# Variants of a minibinder against a RelE/StbE family toxin

The target is an addiction module toxin of the RelE/StbE family.

Target sequence: MKTSGNKTYTIKFLKNVIEKEIPALPAKIKLMVQEAIKKRLTVDPFNLGKPLCHSFRGQYRIRVSNYRIIYIINHSERKVLITAVGYRKNIYKHRRLHN

Starting binder sequence: QRLTQEQALAGLRVVIERYERLLEETDDPEDAAGNRRLIRLGRRAYRAVAAGRPDELRRIESPADLAWLMEEVVEIARFLAS

Predicted complex (target, then binder):
Amino acid sequence: MKTSGNKTYTIKFLKNVIEKEIPALPAKIKLMVQEAIKKRLTVDPFNLGKPLCHSFRGQYRIRVSNYRIIYIINHSERKVLITAVGYRKNIYKHRRLHN
Amino acid sequence: QRLTQEQALAGLRVVIERYERLLEETDDPEDAAGNRRLIRLGRRAYRAVAAGRPDELRRIESPADLAWLMEEVVEIARFLAS
Repeated sequence: MKTSGNKTYTIKFLKNVIEKEIPALPAKIKLMVQEAIKKRLTVDPFNLGKPLCHSFRGQYRIRVSNYRIIYIINHSERKVLITAVGYRKNIYKHRRLHN
Repeated sequence: QRLTQEQALAGLRVVIERYERLLEETDDPEDAAGNRRLIRLGRRAYRAVAAGRPDELRRIESPADLAWLMEEVVEIARFLAS
């Protein structure tokens, strides 16, 4: 069985994610997202997520209920950047900073 | 902070790919239109930067959308370079 046990990743967030997208989540979903980040993305973001594109190895998604977390991985620095969080059918809505 | 050409292109590739994949899953027409607009802007920006002509971006009709897109590009590029 392949093990990824001791890979610990630091989590970073795009400004829009931390300032707008996460605060807009329902309270129950926000807790589930925080738990998924803590338990899955800090440990094995590469194997526990699904690739967003075959030609780029740094973009991934995981599902949390009907919501998704989109992220990229910097393996050499052991960092994960969360680039989007939202409801699966509209996670990708254009968001203006002045809202 | 200024990005190198290579850094800007790497960030643009990530942003464009993200919106392209997201468009495939969007079924709301307003969201789809917004995503298509951002993809078009990203591709234009990519071509201009790749050609060594980033000043061409000043002629883009949606300067607020471009500024927002490039803010994400800078954040992503810095992450990839760190």

All structures and changes in binding described here are computed predictions, unconfirmed by experiment.

## 1. Leu22 to Arg

What happens when Leu22, in the binder's first helix, becomes Arg?

Result: The mutant is predicted to bind more weakly. Leu22 rests against target Tyr92, whereas the Arg version has no reliable placement. A charge may be a poor substitute for this hydrophobic contact. The starting design remains the parent sequence.

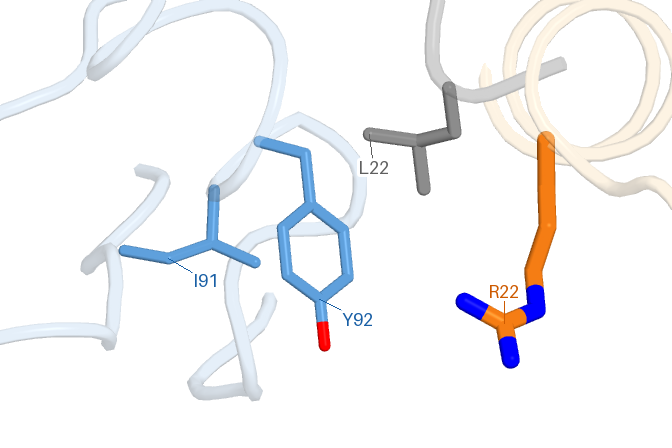
Leu22 to Arg, with the old side chain gray, the new one orange, and target Ile91 and Tyr92 blue. The close-ups each come from a single predicted structure, whose polar contacts are dashed; the text follows the consensus of the predictions, so the two can differ.

## 2. Glu17 to Gly

How does swapping Glu17 to Gly in the same helix affect the binder?

Result: The calculation disfavors it. Glu17 lies against target Cys53 and Phe56, and with Gly the binding geometry becomes uncertain. Glycine offers no side chain for packing and may also loosen the helix.

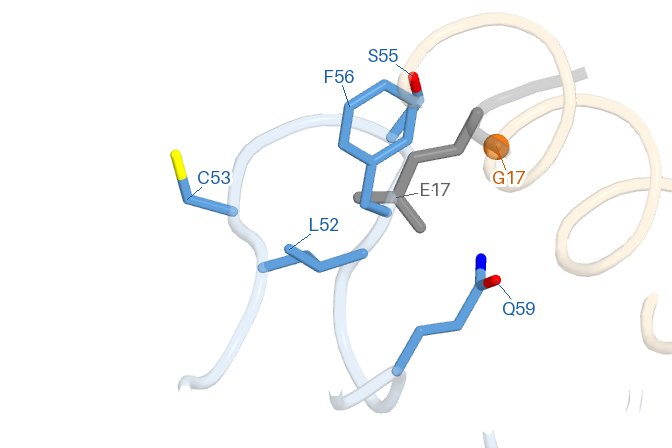
Glu17 to Gly beside target Cys53, Phe56 and Gln59.

## 3. Glu75 to Met

In the binder's fourth helix, what follows from changing Glu75 to Met?

Result: A far weaker binder is expected. Glu75 contacts target Leu14, but the mutant yields no dependable complex. Although Met might seem a natural partner for leucine, this position may need a polar group.

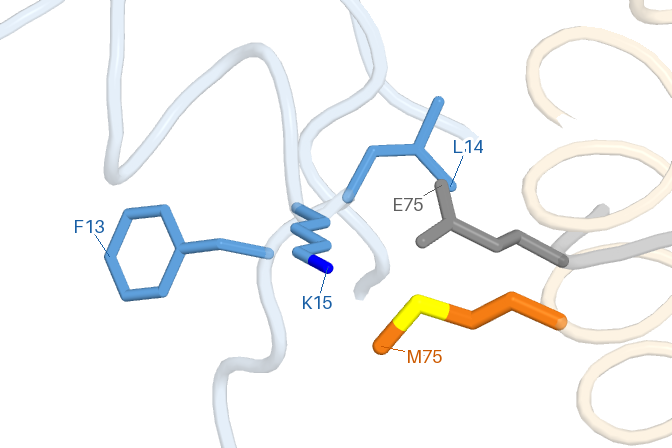
Glu75 to Met with target Phe13, Leu14 and Lys15.

## 4. Glu25 to Asp

Does shortening Glu25 to Asp in the binder's first helix matter?

Result: Predicted binding is about the same. Glu25 forms salt bridges with target Arg61 and Arg68, while the shorter Asp reaches only Arg68, suggesting that the Arg61 bridge adds little. The swap is not kept.

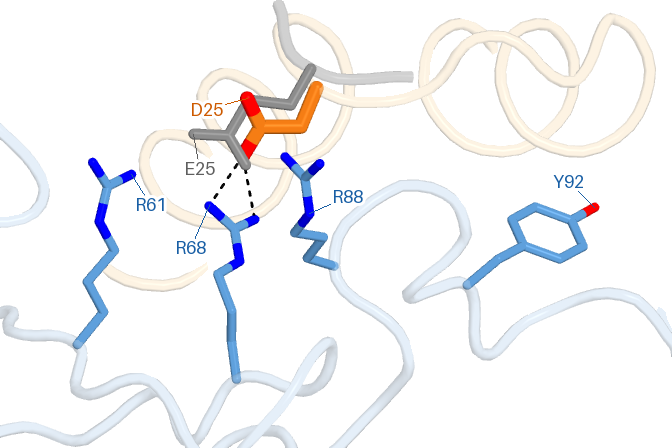
Glu25 to Asp near target Arg61, Arg68 and Arg88.

## 5. Ile76 to Met

What does exchanging Ile76 for Met do in the binder's fourth helix?

Result: The modelled interface deteriorates sharply. Ile76 only grazes target Leu14, Ile72 and Leu81, yet the mutant cannot be placed with confidence. Such light contacts do not explain so large a loss.

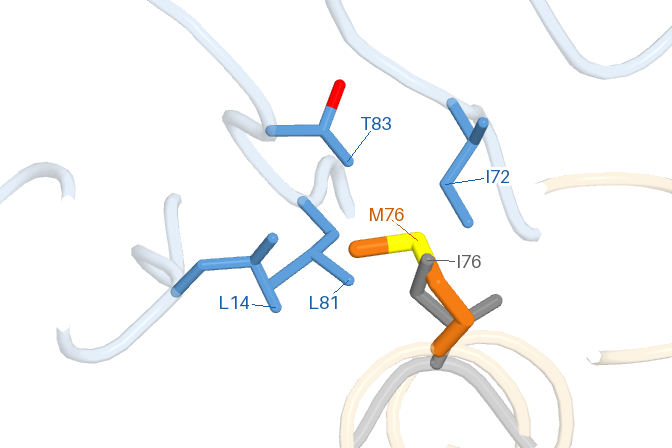
Ile76 to Met, overlaid on the parent's pose, with target Leu14, Ile72 and Leu81.

## 6. Val14 to Arg

How does the binder fare with Val14, in its first helix, changed to Arg?

Result: It is predicted to bind much more weakly. Val14 sits against target Gln59 and hydrogen bonds to it through the backbone. No convincing arrangement emerges with Arg, perhaps because it is too long or brings positive charge to an already basic target.

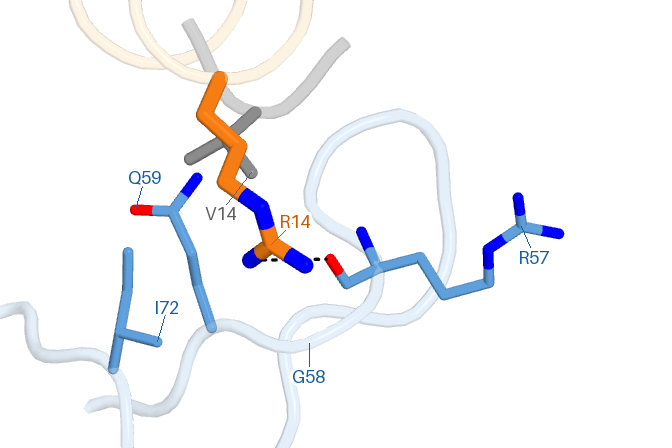
Val14 to Arg beside target Arg57, Gln59 and Ile72.

## 7. Arg21 to Tyr

What if binder Arg21, further along that helix, becomes Tyr?

Result: The modelled interface improves greatly. Arg21 contacts target Leu52, while Tyr reaches both Leu52 and Ile70 as the binder shifts position. An aromatic ring probably suits this hydrophobic patch better than a charged group. This mutant becomes the parent sequence.

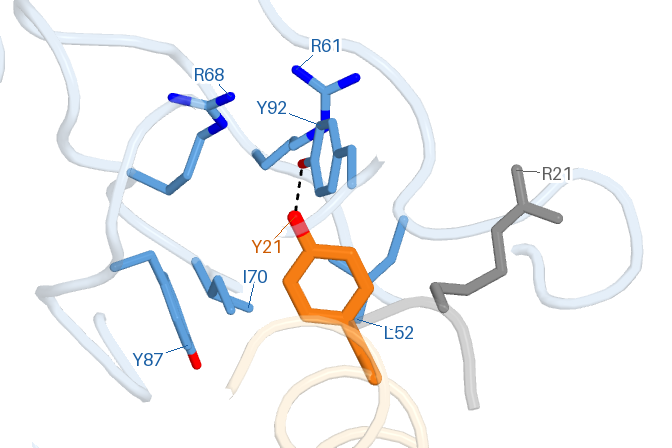
Arg21 to Tyr among target Leu52, Arg61 and Ile70.

## 8. Glu75 to Leu

With Tyr21 in place, what comes of swapping binder Glu75 to Leu?

Result: Weaker binding is predicted. Leu keeps the contact with target Leu14 but loses the hydrogen bond that Glu75 now makes to the backbone of target Lys15. Gains elsewhere, including a salt bridge from binder Glu25 to target Arg88, do not compensate. As with Met, the missing carboxylate may be responsible.

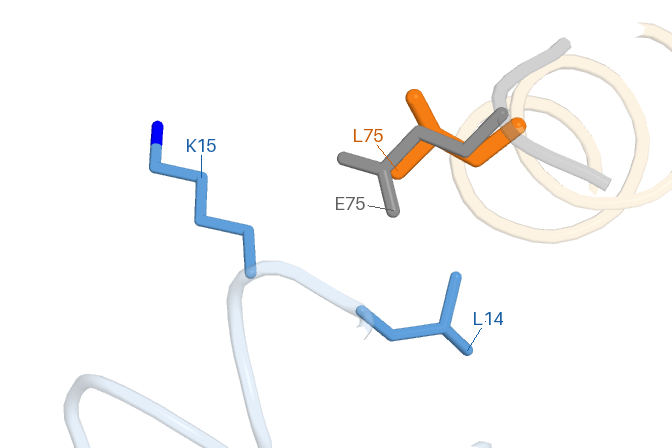
Glu75 to Leu with target Leu14 and Lys15.

## 9. Asp27 to Gly

Does changing Asp27 to Gly, in the loop after the binder's first helix, make a difference?

Result: The calculation shows no clear preference. Asp27 has no persistent partner in this parent, and Gly merely brushes target Lys89, so little is traded. Asp27 stays.

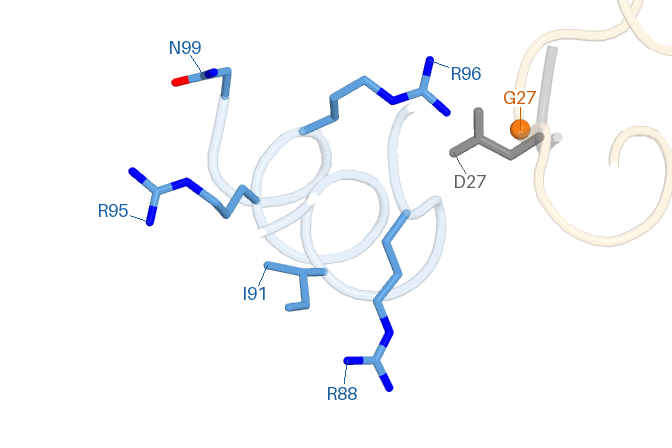
Asp27 to Gly with target Arg88, Ile91 and Arg95.

## 10. Asp31 to Ser

In the binder's second helix, what is the effect of Asp31 to Ser?

Result: The mutant is predicted to bind more tightly. Asp31 lacks a stable contact, whereas the small, neutral Ser fits against target Asn90. Binder Val14, Asp27 and Leu38 also gain contacts with target Phe56, Lys89 and Leu97, respectively, so the benefit may be partly indirect. Ser31 joins the parent sequence.

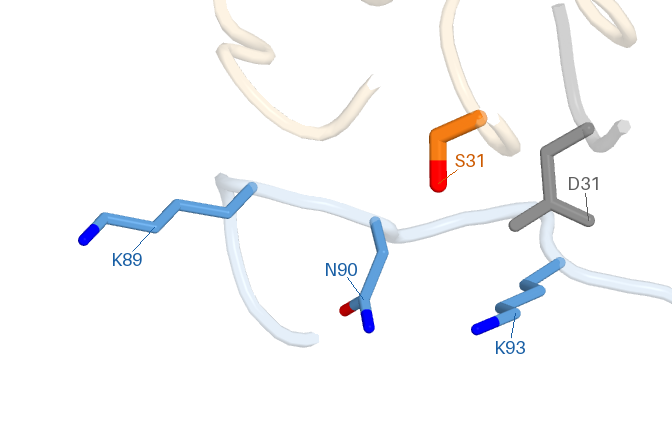
Asp31 to Ser near target Lys89, Asn90 and Lys93.

## 11. Arg18 to Ala

What happens on trimming Arg18 to Ala in the binder's first helix?

Result: Expected binding is essentially unchanged. Arg18 contacts target Ile70 and Thr83 and hydrogen bonds to the latter's backbone, while Ala retains only Ile70. The binder shifts, gaining contacts such as its Ala10 with target Phe56 and losing others such as its Leu22 with target Ile91. These changes may cancel out. Arg18 is retained.

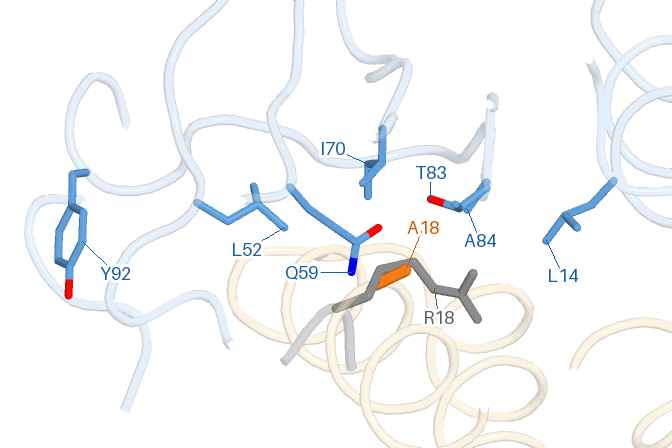
Arg18 to Ala with target Gln59, Ile70 and Thr83.

## 12. Glu72 to Gln

How does the binder respond when Glu72, in its fourth helix, becomes Gln?

Result: The modelled interface deteriorates. Glu72 leans on target Leu14, which Gln hardly reaches. Binder Arg18 and Trp68 also lose their packing against target Thr83 and Leu97, respectively. Since Glu and Gln are similar in size, the charge probably matters.

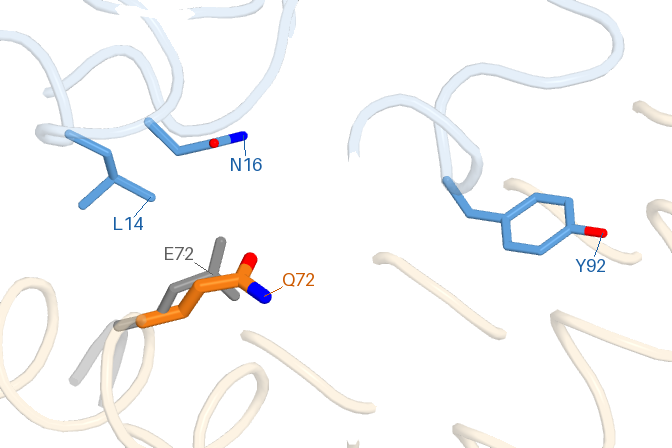
Glu72 to Gln beside target Leu14, Asn16 and Tyr92.

## 13. Trp68 to Phe

One turn earlier in that helix, what does binder Trp68 to Phe do?

Result: A stronger binder is expected. Trp68 contacts target Leu97, while Phe settles against target Asn16, Lys93 and His94, where the smaller ring may fit more easily. Binder Arg37 and Asp65 gain hydrogen bonds to target Tyr92 and His94, respectively, although binder Leu38 leaves target Leu97. Phe68 is carried forward.

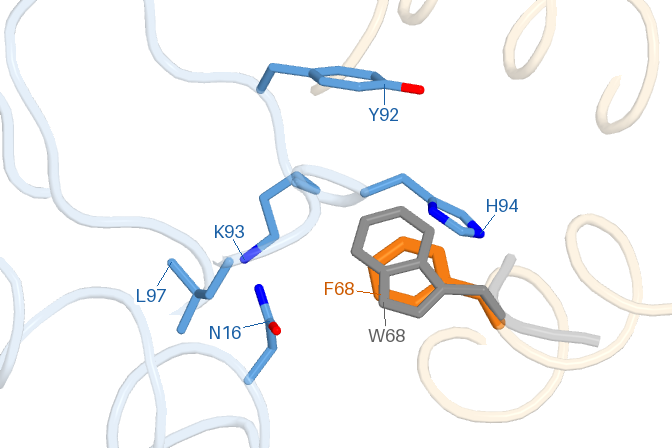
Trp68 to Phe among target Asn16, Lys93, His94 and Leu97.

## 14. Arg18 to Met

On this parent sequence, what follows from swapping binder Arg18 to Met?

Result: Predicted affinity holds roughly level. Met keeps Arg's packing against target Thr83 and Lys93 but gives up target Ile70 and the backbone hydrogen bond to Thr83. Removing a positive charge beside Lys93 may offset those losses. The swap is not adopted.

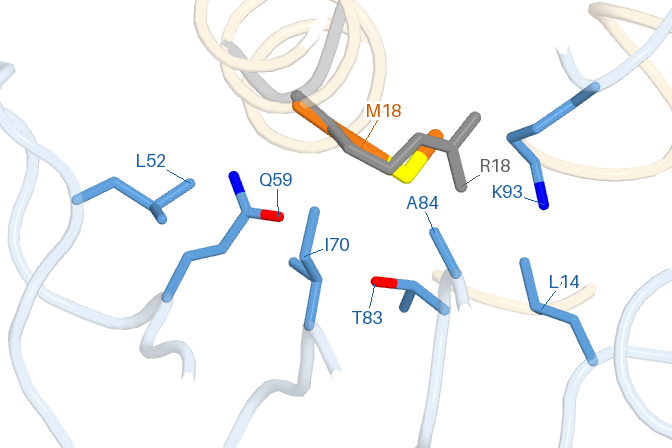
Arg18 to Met with target Ile70, Thr83 and Lys93.

## 15. Glu17 to Val

What if Glu17, in the binder's first helix, becomes Val?

Result: The calculation rates the two about equally. Val keeps the contact with target Phe56, losing target Cys53 and a hydrogen bond to target Gln59. Taken with the Gly mutant, this suggests that having a side chain here matters more than its charge. Glu17 remains.

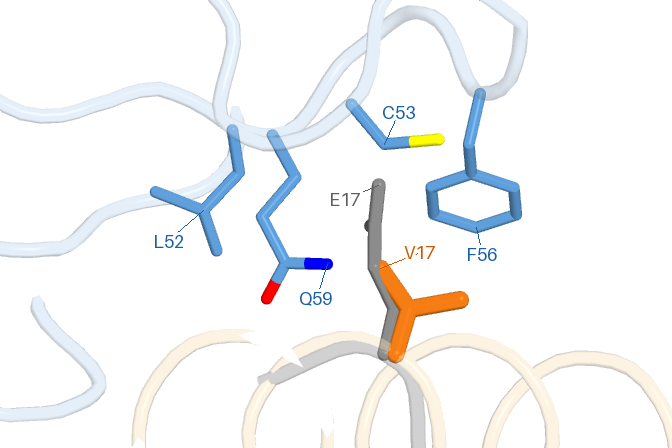
Glu17 to Val near target Cys53, Phe56 and Gln59.

## 16. Gly34 to Met

What comes of enlarging Gly34 to Met in the binder's second helix?

Result: Little change in binding is predicted. Gly34 skims target Tyr92, while Met reaches target Lys93 and His94. Hydrogen bonds from binder Asp27 to target Lys89 and binder Arg37 to target Tyr92 disappear, possibly cancelling the gain. The parent sequence stands.

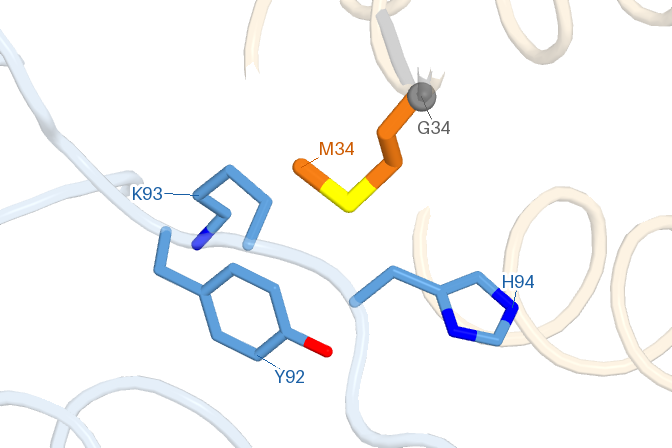
Gly34 to Met beside target Tyr92, Lys93 and His94.

## 17. Arg18 to Ala

How does Arg18 to Ala fare now that the binder carries Phe68?

Result: This time the calculation disfavors it. Arg18 now contacts target Lys93 as well as Ile70 and Thr83, while Ala makes only glancing contacts. The hydrogen bonds from binder Arg37 and Asp65 that arrived with Phe68 also vanish. The cost of a swap apparently depends on the surrounding interface.

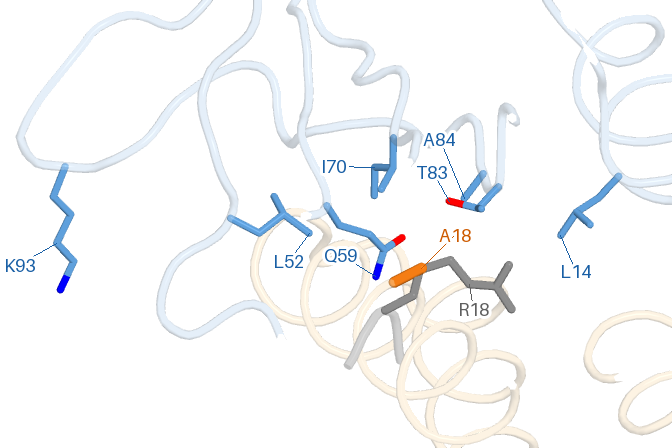
Arg18 to Ala with target Ile70, Thr83, Ala84 and Lys93.

## 18. Glu71 to Trp

In the binder's fourth helix, what is the effect of Glu71 to Trp?

Result: The mutant is expected to be a weaker binder. A salt bridge with target Lys15 gives way to simple packing, and hydrogen bonds to target Lys89 and His94 are lost elsewhere. The ring seems unable to replace the charge pair, and Glu71 stays.

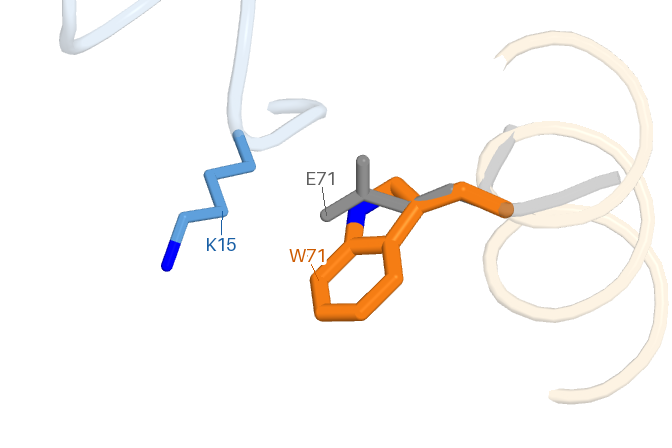
Glu71 to Trp beside target Lys15.

## 19. Arg37 to Pro

What happens when Arg37, in the binder's second helix, becomes Pro?

Result: The modelled interface deteriorates. Arg37 hydrogen bonds to target Tyr92, whereas Pro finds no lasting partner. Lacking a backbone NH, proline may also distort the helix. The swap is dropped.

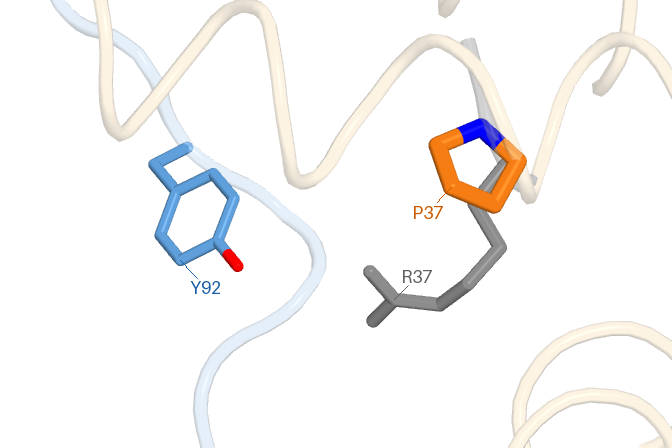
Arg37 to Pro with target Tyr92.

## What the target wants from a binder

The best design combines Arg21 to Tyr, Asp31 to Ser and Trp68 to Phe, and is predicted to bind far more tightly than the start, with a confidently modelled interface.

Final binder sequence: QRLTQEQALAGLRVVIERYEYLLEETDDPESAAGNRRLIRLGRRAYRAVAAGRPDELRRIESPADLAFLMEEVVEIARFLAS

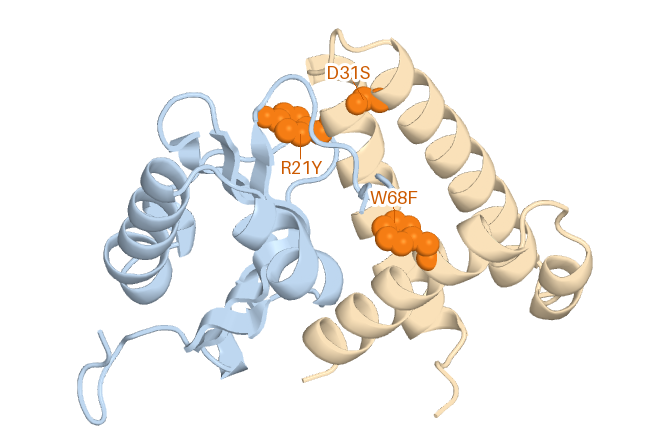
The final complex, with the target pale blue, the binder pale orange and side chains that differ from the start as orange spheres.

On the binder's first helix, the predictions favor an aromatic Tyr21 against target Leu52 and Ile70, with a hydrogen bond to target Arg61. They prefer hydrophobic Val14 and Leu22 to Arg. Position 17 accepts Glu or Val against target Phe56, and once Phe68 is present, position 18 does best with a long side chain, Arg or Met.

Facing the target's loop from Lys89 to His94, the calculation favors a small, neutral Ser31, a hydrogen-bonding Arg37, and Phe over Trp at binder position 68. Near target Leu14 and Lys15, it favors the binder's acidic Glu71, Glu72 and Glu75 alongside the branched Ile76. Binder Phe79 and Leu80 cover the target strands around Ile72, though neither is varied here.

The predictions argue against removing those fourth-helix acids, replacing Ile76 with Met, or putting Gly at helical position 17 or Pro at 37. Extra bulk alone, as with Met34 or Trp71, brings no predicted gain.